# Reading a minibinder's interface with an integrase domain

The starting design is a helical minibinder of 81 residues. Its third and fourth helices lie across the target's strands, and the fourth also meets a target helix. The target is an integrase DNA-binding domain-containing protein from Gammaproteobacteria, possibly just one domain of it.

Target sequence: MPLTDTAIRNAKPADKARKQFDGGGLYLEVAPSGGKWWRLKYRYGGKEKRLSLGVYPDVPLKDARERRDEARKLLANDIDPSEHRQAQKAAKEDRVANSFEAGAKVTSLHENRSA

Starting design: ESFAKRLIKAFSKIYKKSGGNKKILERAIKQIMKEFRENGFKQKYIDGVKTILDEFLSGELDAIEFADNILDVLESAAKNE

The predicted pose of the binder on its target:
Amino acid sequence: MPLTDTAIRNAKPADKARKQFDGGGLYLEVAPSGGKWWRLKYRYGGKEKRLSLGVYPDVPLKDARERRDEARKLLANDIDPSEHRQAQKAAKEDRVANSFEAGAKVTSLHENRSA
Amino acid sequence: ESFAKRLIKAFSKIYKKSGGNKKILERAIKQIMKEFRENGFKQKYIDGVKTILDEFLSGELDAIEFADNILDVLESAAKNE
Repeated sequence: MPLTDTAIRNAKPADKARKQFDGGGLYLEVAPSGGKWWRLKYRYGGKEKRLSLGVYPDVPLKDARERRDEARKLLANDIDPSEHRQAQKAAKEDRVANSFEAGAKVTSLHENRSA
Repeated sequence: ESFAKRLIKAFSKIYKKSGGNKKILERAIKQIMKEFRENGFKQKYIDGVKTILDEFLSGELDAIEFADNILDVLESAAKNE
């Protein structure tokens, strides 16, 4: 059943992360510590994918639903919402999206991490 | 310059160097979580990052999804402190 503002506000954390679905692939993830954040579960190119839509309450239910609906419009046009969002953010495209496998130098977590 | 971008770059380097070795990556994740705790991040963002890292390690996320999810969670943290 669709979420309500009251249900979200009163959602209690459990020992494990919980998902509470609103519909259309939108769900609220409730972490054991009580953190609540929005994600969209969707399919693209034959794969199931997940898109973060923001952290509650910074992004309230109404805005999360609007972001879901925008993402679903892109999906209806065979556009991956994740790639679309990254392209929109990149006035200067960040290397991150395309370079995960392209080498950056080894940064040493093995060097006992300097702060 | 955002913490999110630095995290993604660091984890990408370890992923590439390790050849995707799950045990090496699990150790990297533990180290990352320790650094978040030591730097005083609010728990809700730490939980989000842990979830995303675990999903990537399990193969549930590809690299584009991983970066997009991490950026969203940590940029929210930077905005709202």

Binder T51, I52 and V73 rest against target W37, while binder E55, E60, D68, D72 and E75 pair with the target's arginines and lysines.

All structures and outcomes here are computed predictions, not measurements. Each variant is compared with the template, the best design so far, and mutated positions always belong to the binder.

## 1. Position 12

Q: What does S to Q at position 12, in the first helix, do?

A: Predicted affinity holds about steady. Serine has no lasting target contact, and glutamine only grazes target K89 and E93. The template stays.

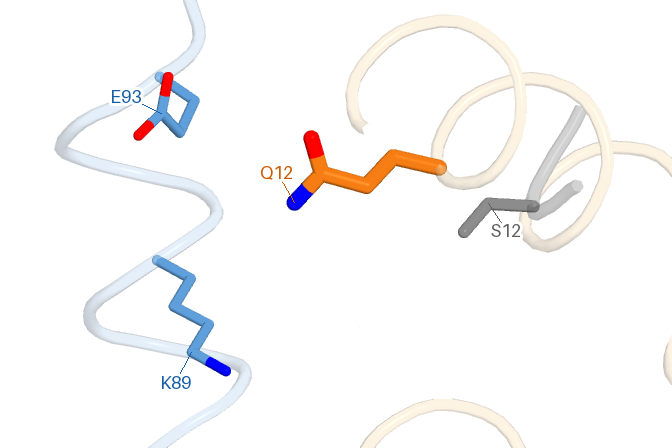
S to Q at position 12 near target K89 and E93, with the old side chain gray, the new one orange and target residues blue. Each close-up shows one of several predicted models, with close polar atoms joined by dashes; the text goes by what most predictions agree on, which may be fewer bonds.

## 2. Positions 63 and 69

Q: What follows from A to G at position 63 with N to R at position 69, both in the fourth helix?

A: The modelled interface deteriorates, though no pose is reliable enough to read. In the template, which stays, A63 makes no steady contact, while N69 hydrogen-bonds to target R39, R50 and S52. Arginine may suit that positive patch poorly, and glycine may loosen the helix; either could be responsible.

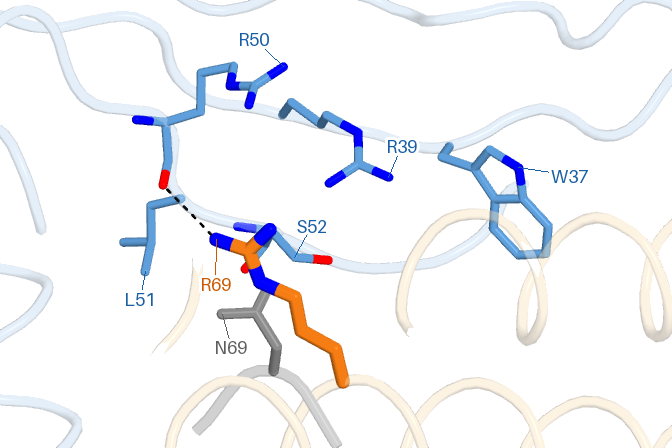
N to R at position 69, with target R39, R50 and S52.

## 3. Position 12

Q: How does S to D at position 12 fare?

A: The modelled interface is about as good as before. Aspartate sits near the like charge of target E93, where serine had no steady partner, apparently at little cost. The template is unchanged.

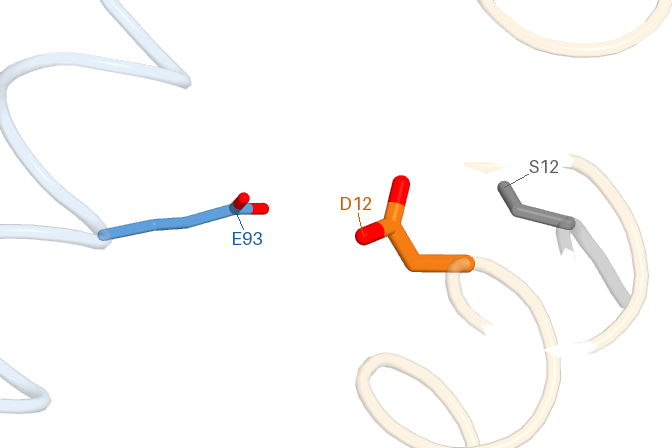
S to D at position 12, with target E93.

## 4. Position 68

Q: What about D to V at position 68, in the fourth helix?

A: Predicted affinity rises. Aspartate forms a salt bridge with target R85 and lies against Q86; valine nestles against both, and the pose shifts. The carbon-rich stems of these polar target residues probably favor a nonpolar neighbor. This variant becomes the template.

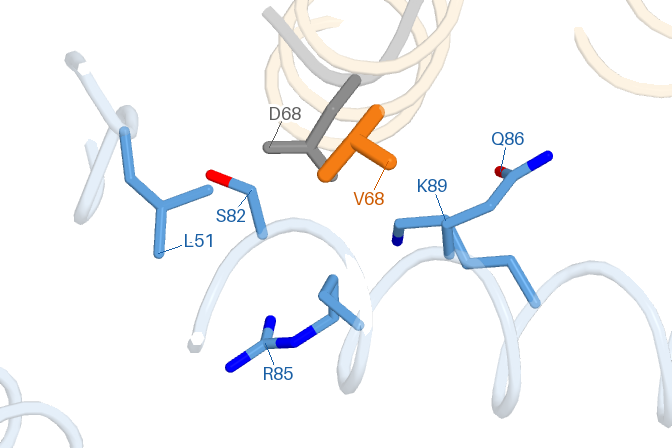
D to V at position 68, with target S82, R85 and Q86.

## 5. Positions 48 and 80

Q: What comes of G to F at position 48, in the third helix, with N to H at position 80, in the fourth?

A: The pair is predicted to stabilize the complex greatly. Glycine hardly reaches target W37, whereas phenylalanine covers target A31, G35, W37 and V55 in a shifted pose. Histidine keeps asparagine's hydrogen bond to target D58. Filling a nonpolar hollow is a plausible explanation, but neither mutation is tested alone. Both enter the template.

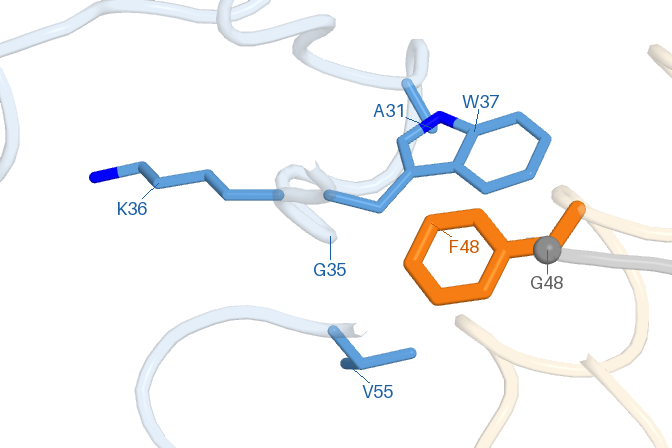
G to F at position 48, with target A31, G35, W37 and V55.

## 6. Positions 3 and 47

Q: What happens with F to M at position 3, in the first helix, and D to G at position 47, in the third?

A: Predicted affinity falls sharply. Glycine gives up aspartate's hydrogen bonds to target S33 and its contact with A31. Neither residue at position 3 steadily touches the target, though that mutation could disturb the binder's fold, so the cause stays uncertain. Neither is kept.

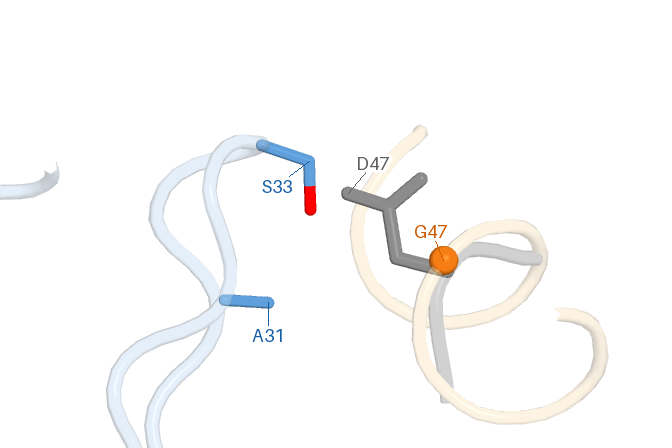
D to G at position 47, with target A31 and S33.

## 7. Position 65

Q: How does E to D at position 65, in the fourth helix, turn out?

A: The modelled interface deteriorates. Glutamate lies along target K49 and hydrogen-bonds to the R50 backbone. The shorter aspartate bonds instead with target K49 and S82, and approaches the like charge of target D80. Reach seems to matter, and the template keeps glutamate.

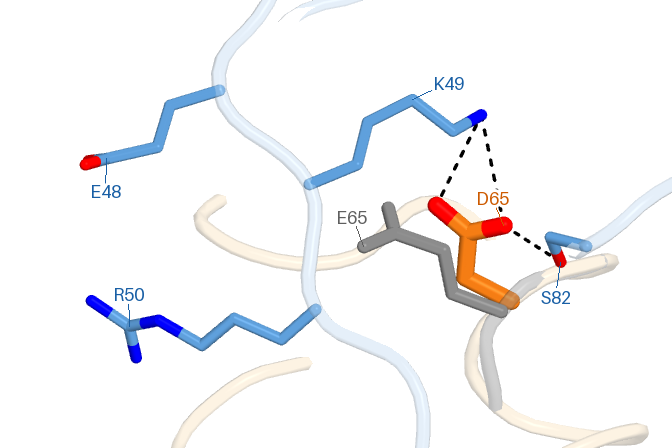
E to D at position 65, with target K49, R50 and S82.

## 8. Position 61

Q: What does L to F at position 61, in the loop before the fourth helix, do?

A: It is predicted to destabilize the complex severely. Both side chains rest on target R50, but binder E55 stops packing there and binder D47 loses its bond to the target S33 backbone. The ring may crowd its neighbors, although these contacts hardly explain so large a loss. Leucine stays.

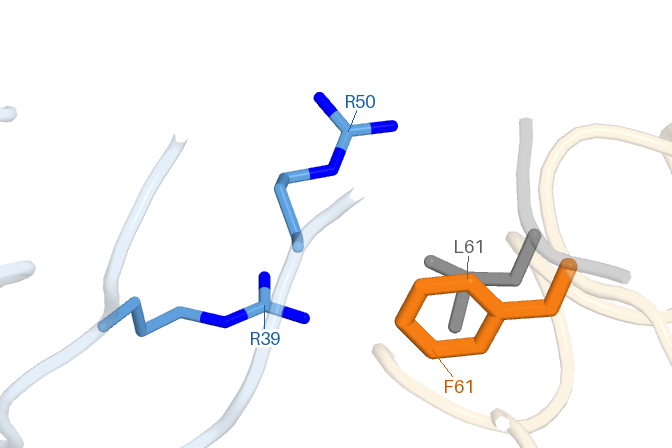
L to F at position 61, with target R39 and R50.

## 9. Position 73

Q: What follows from V to I at position 73, in the fourth helix?

A: The modelled interface improves. Both residues touch target W37, and isoleucine's extra carbon probably makes a snugger fit. Binder Y15 gains a hydrogen bond to target Q86, while binder D72 loses its salt bridges to target R85 and K89. Isoleucine joins the template.

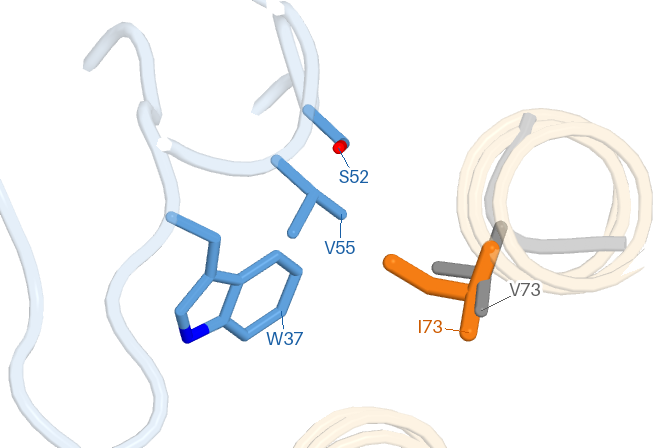
V to I at position 73, with target W37, S52 and V55.

## 10. Position 68

Q: What about V to D at position 68?

A: Predicted affinity falls steeply. Aspartate restores the salt bridge with target R85 but lacks valine's packing on S82 and R85. The pose shifts, and binder I64 leaves target Q86. The charge pair apparently cannot replace nonpolar contact, so valine remains.

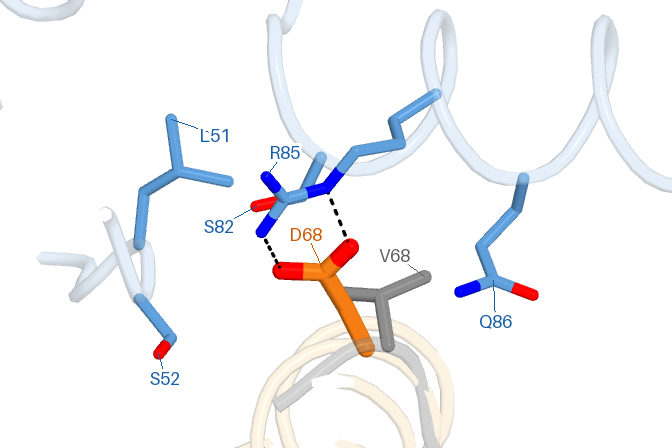
V to D at position 68, with target S82, R85 and Q86.

## 11. Position 13

Q: How does K to R at position 13, in the first helix, fare?

A: Predicted affinity barely moves. Both residues are positive, and neither has a steady target partner. The template stands.

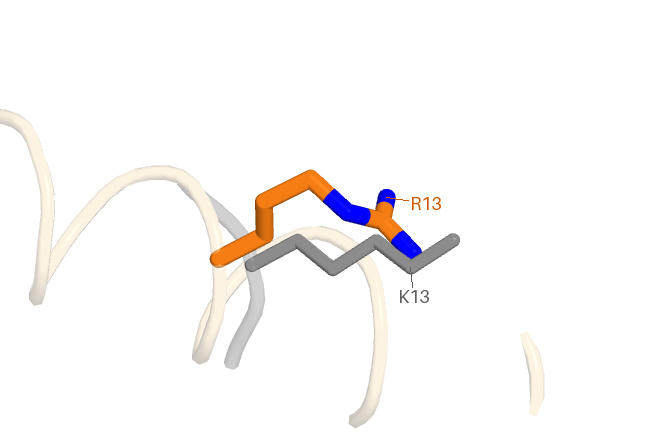
K to R at position 13, with no target residue close enough to draw.

## 12. Positions 13 and 44

Q: What if K to R at position 13 accompanies K to Q at position 44, in the third helix?

A: The modelled interface is essentially unchanged. Position 13 still has no partner, and glutamine rests on target G35 as lysine does. Neither mutation is carried forward.

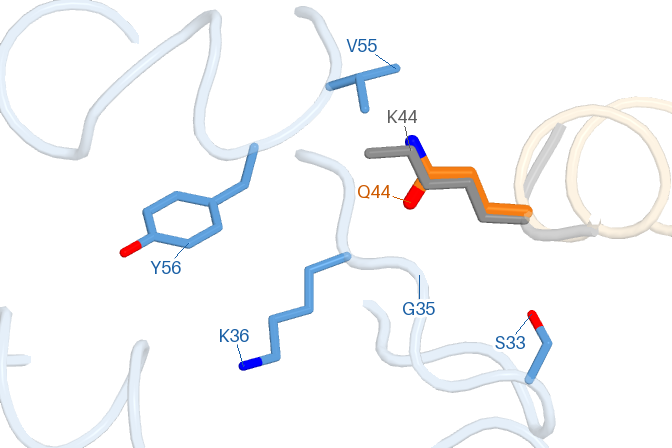
K to Q at position 44, with target G35, K36 and V55.

## 13. Position 12

Q: What does S to Q at position 12 do on the current template?

A: Predicted affinity stays level. Serine brushes target E93 and glutamine hydrogen-bonds to it, but a bond at the rim may gain little over bonding to water. Serine stays.

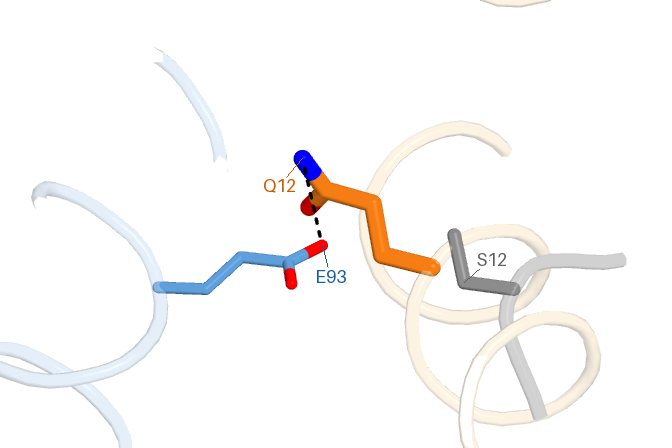
S to Q at position 12, with target E93.

## 14. Position 67

Q: What comes of A to N at position 67, in the fourth helix?

A: The mutation is predicted to destabilize the complex. Alanine has no steady contact, and asparagine merely skims target Q86 and L109. Binder Y15 loses target Q86, and binder L71 loses target K89, perhaps because the larger polar side chain disturbs its neighbors. The template keeps alanine.

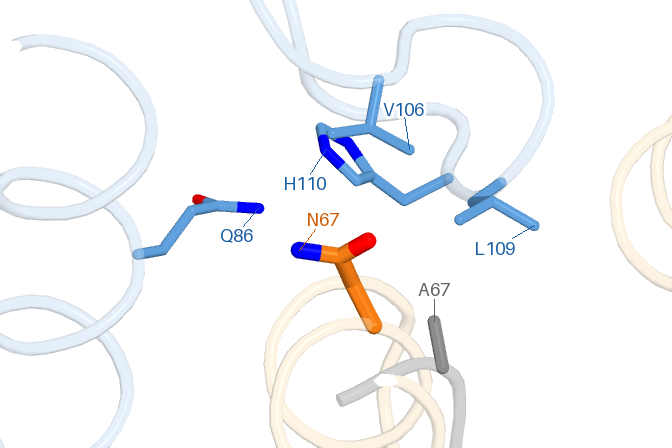
A to N at position 67, with target Q86 and L109.

## 15. Position 48

Q: How does F to D at position 48 turn out?

A: The modelled interface deteriorates badly. Aspartate touches target W37 and hydrogen-bonds to S33, but abandons the ring's contacts with target A31, G35, K36 and V55, and the pose shifts. This hollow appears to favor nonpolar bulk. Phenylalanine is retained.

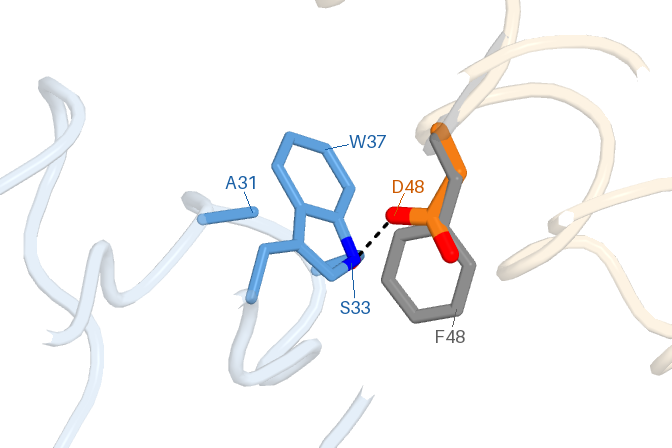
F to D at position 48, with target A31, S33 and W37.

## 16. Position 44

Q: What about K to Q at position 44 alone?

A: Predicted affinity is much the same. Either residue lies against target G35, so the positive charge seems dispensable. The template does not change.

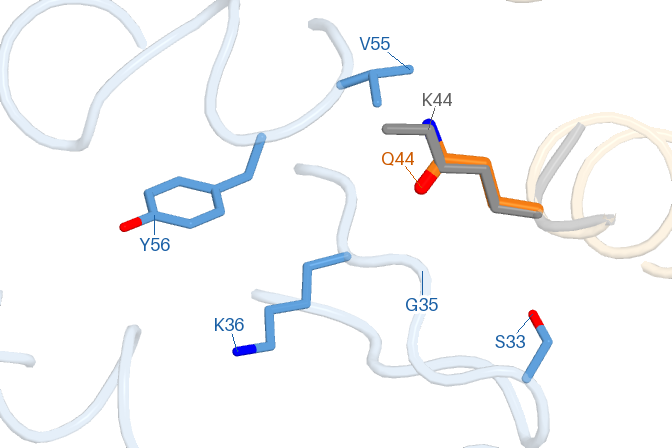
K to Q at position 44, with target G35, K36 and V55.

## 17. Position 68

Q: What follows from V to S at position 68?

A: Predicted affinity falls a long way. A backbone-mediated hydrogen bond with target R85 replaces valine's packing on S82, R85 and Q86. Since uncharged serine suffers as aspartate does, lost nonpolar contact is the likelier cause than charge alone. Valine stays.

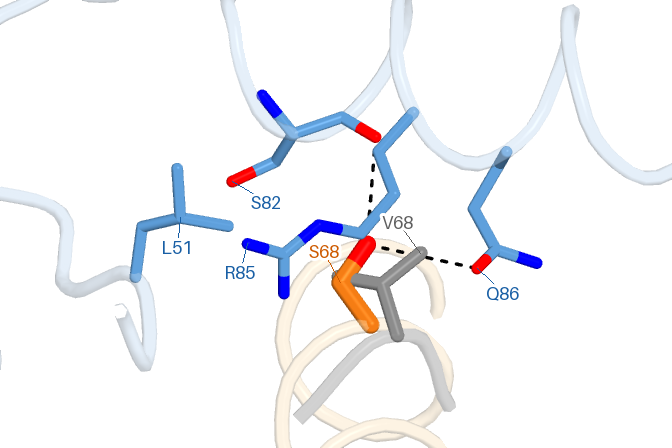
V to S at position 68, with target S82, R85 and Q86.

## 18. Position 16

Q: What does K to R at position 16, in the first helix, do?

A: The modelled interface holds roughly steady. Lysine forms a salt bridge with target E93 that arginine reduces to a glancing touch, suggesting the pairing contributes little. The template keeps lysine.

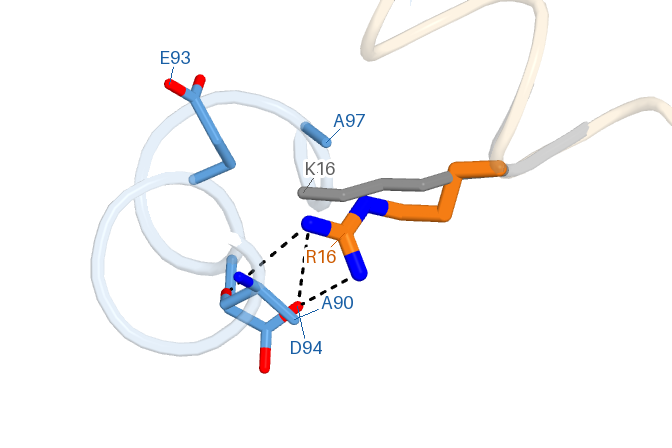
K to R at position 16, with target A90, E93 and D94.

## What this target wants

The best design is the template from variant 9, carrying F48, V68, I73 and H80. Its modelled interface is confidently predicted and greatly improved over the start.

Final design: ESFAKRLIKAFSKIYKKSGGNKKILERAIKQIMKEFRENGFKQKYIDFVKTILDEFLSGELDAIEFAVNILDILESAAKHE

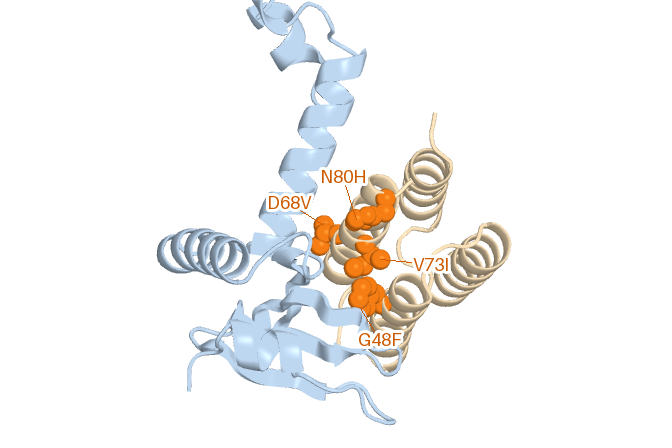
The final complex, with the target pale blue, the binder pale orange and side chains that differ from the start as orange spheres.

The predictions favor nonpolar packing on two patches. Around target W37, they favor a large ring at binder position 48 and isoleucine at 73. Against target S82, R85 and Q86, they favor valine at binder position 68, even over a salt bridge.

Polar contacts frame these patches: binder E65 reaches the target R50 backbone, and binder E55 and E60 pair with that arginine's charge. Binder D47, at target S33, and N69, at target R50 and S52, look worth keeping, though each was changed only alongside another mutation. The separate value of binder H80 is unknown.

The predictions disfavor aspartate at binder positions 48, 65 and 68, serine at 68, phenylalanine at 61 and asparagine at 67. The mutations tried at positions 12, 13, 16 and 44 make little computed difference.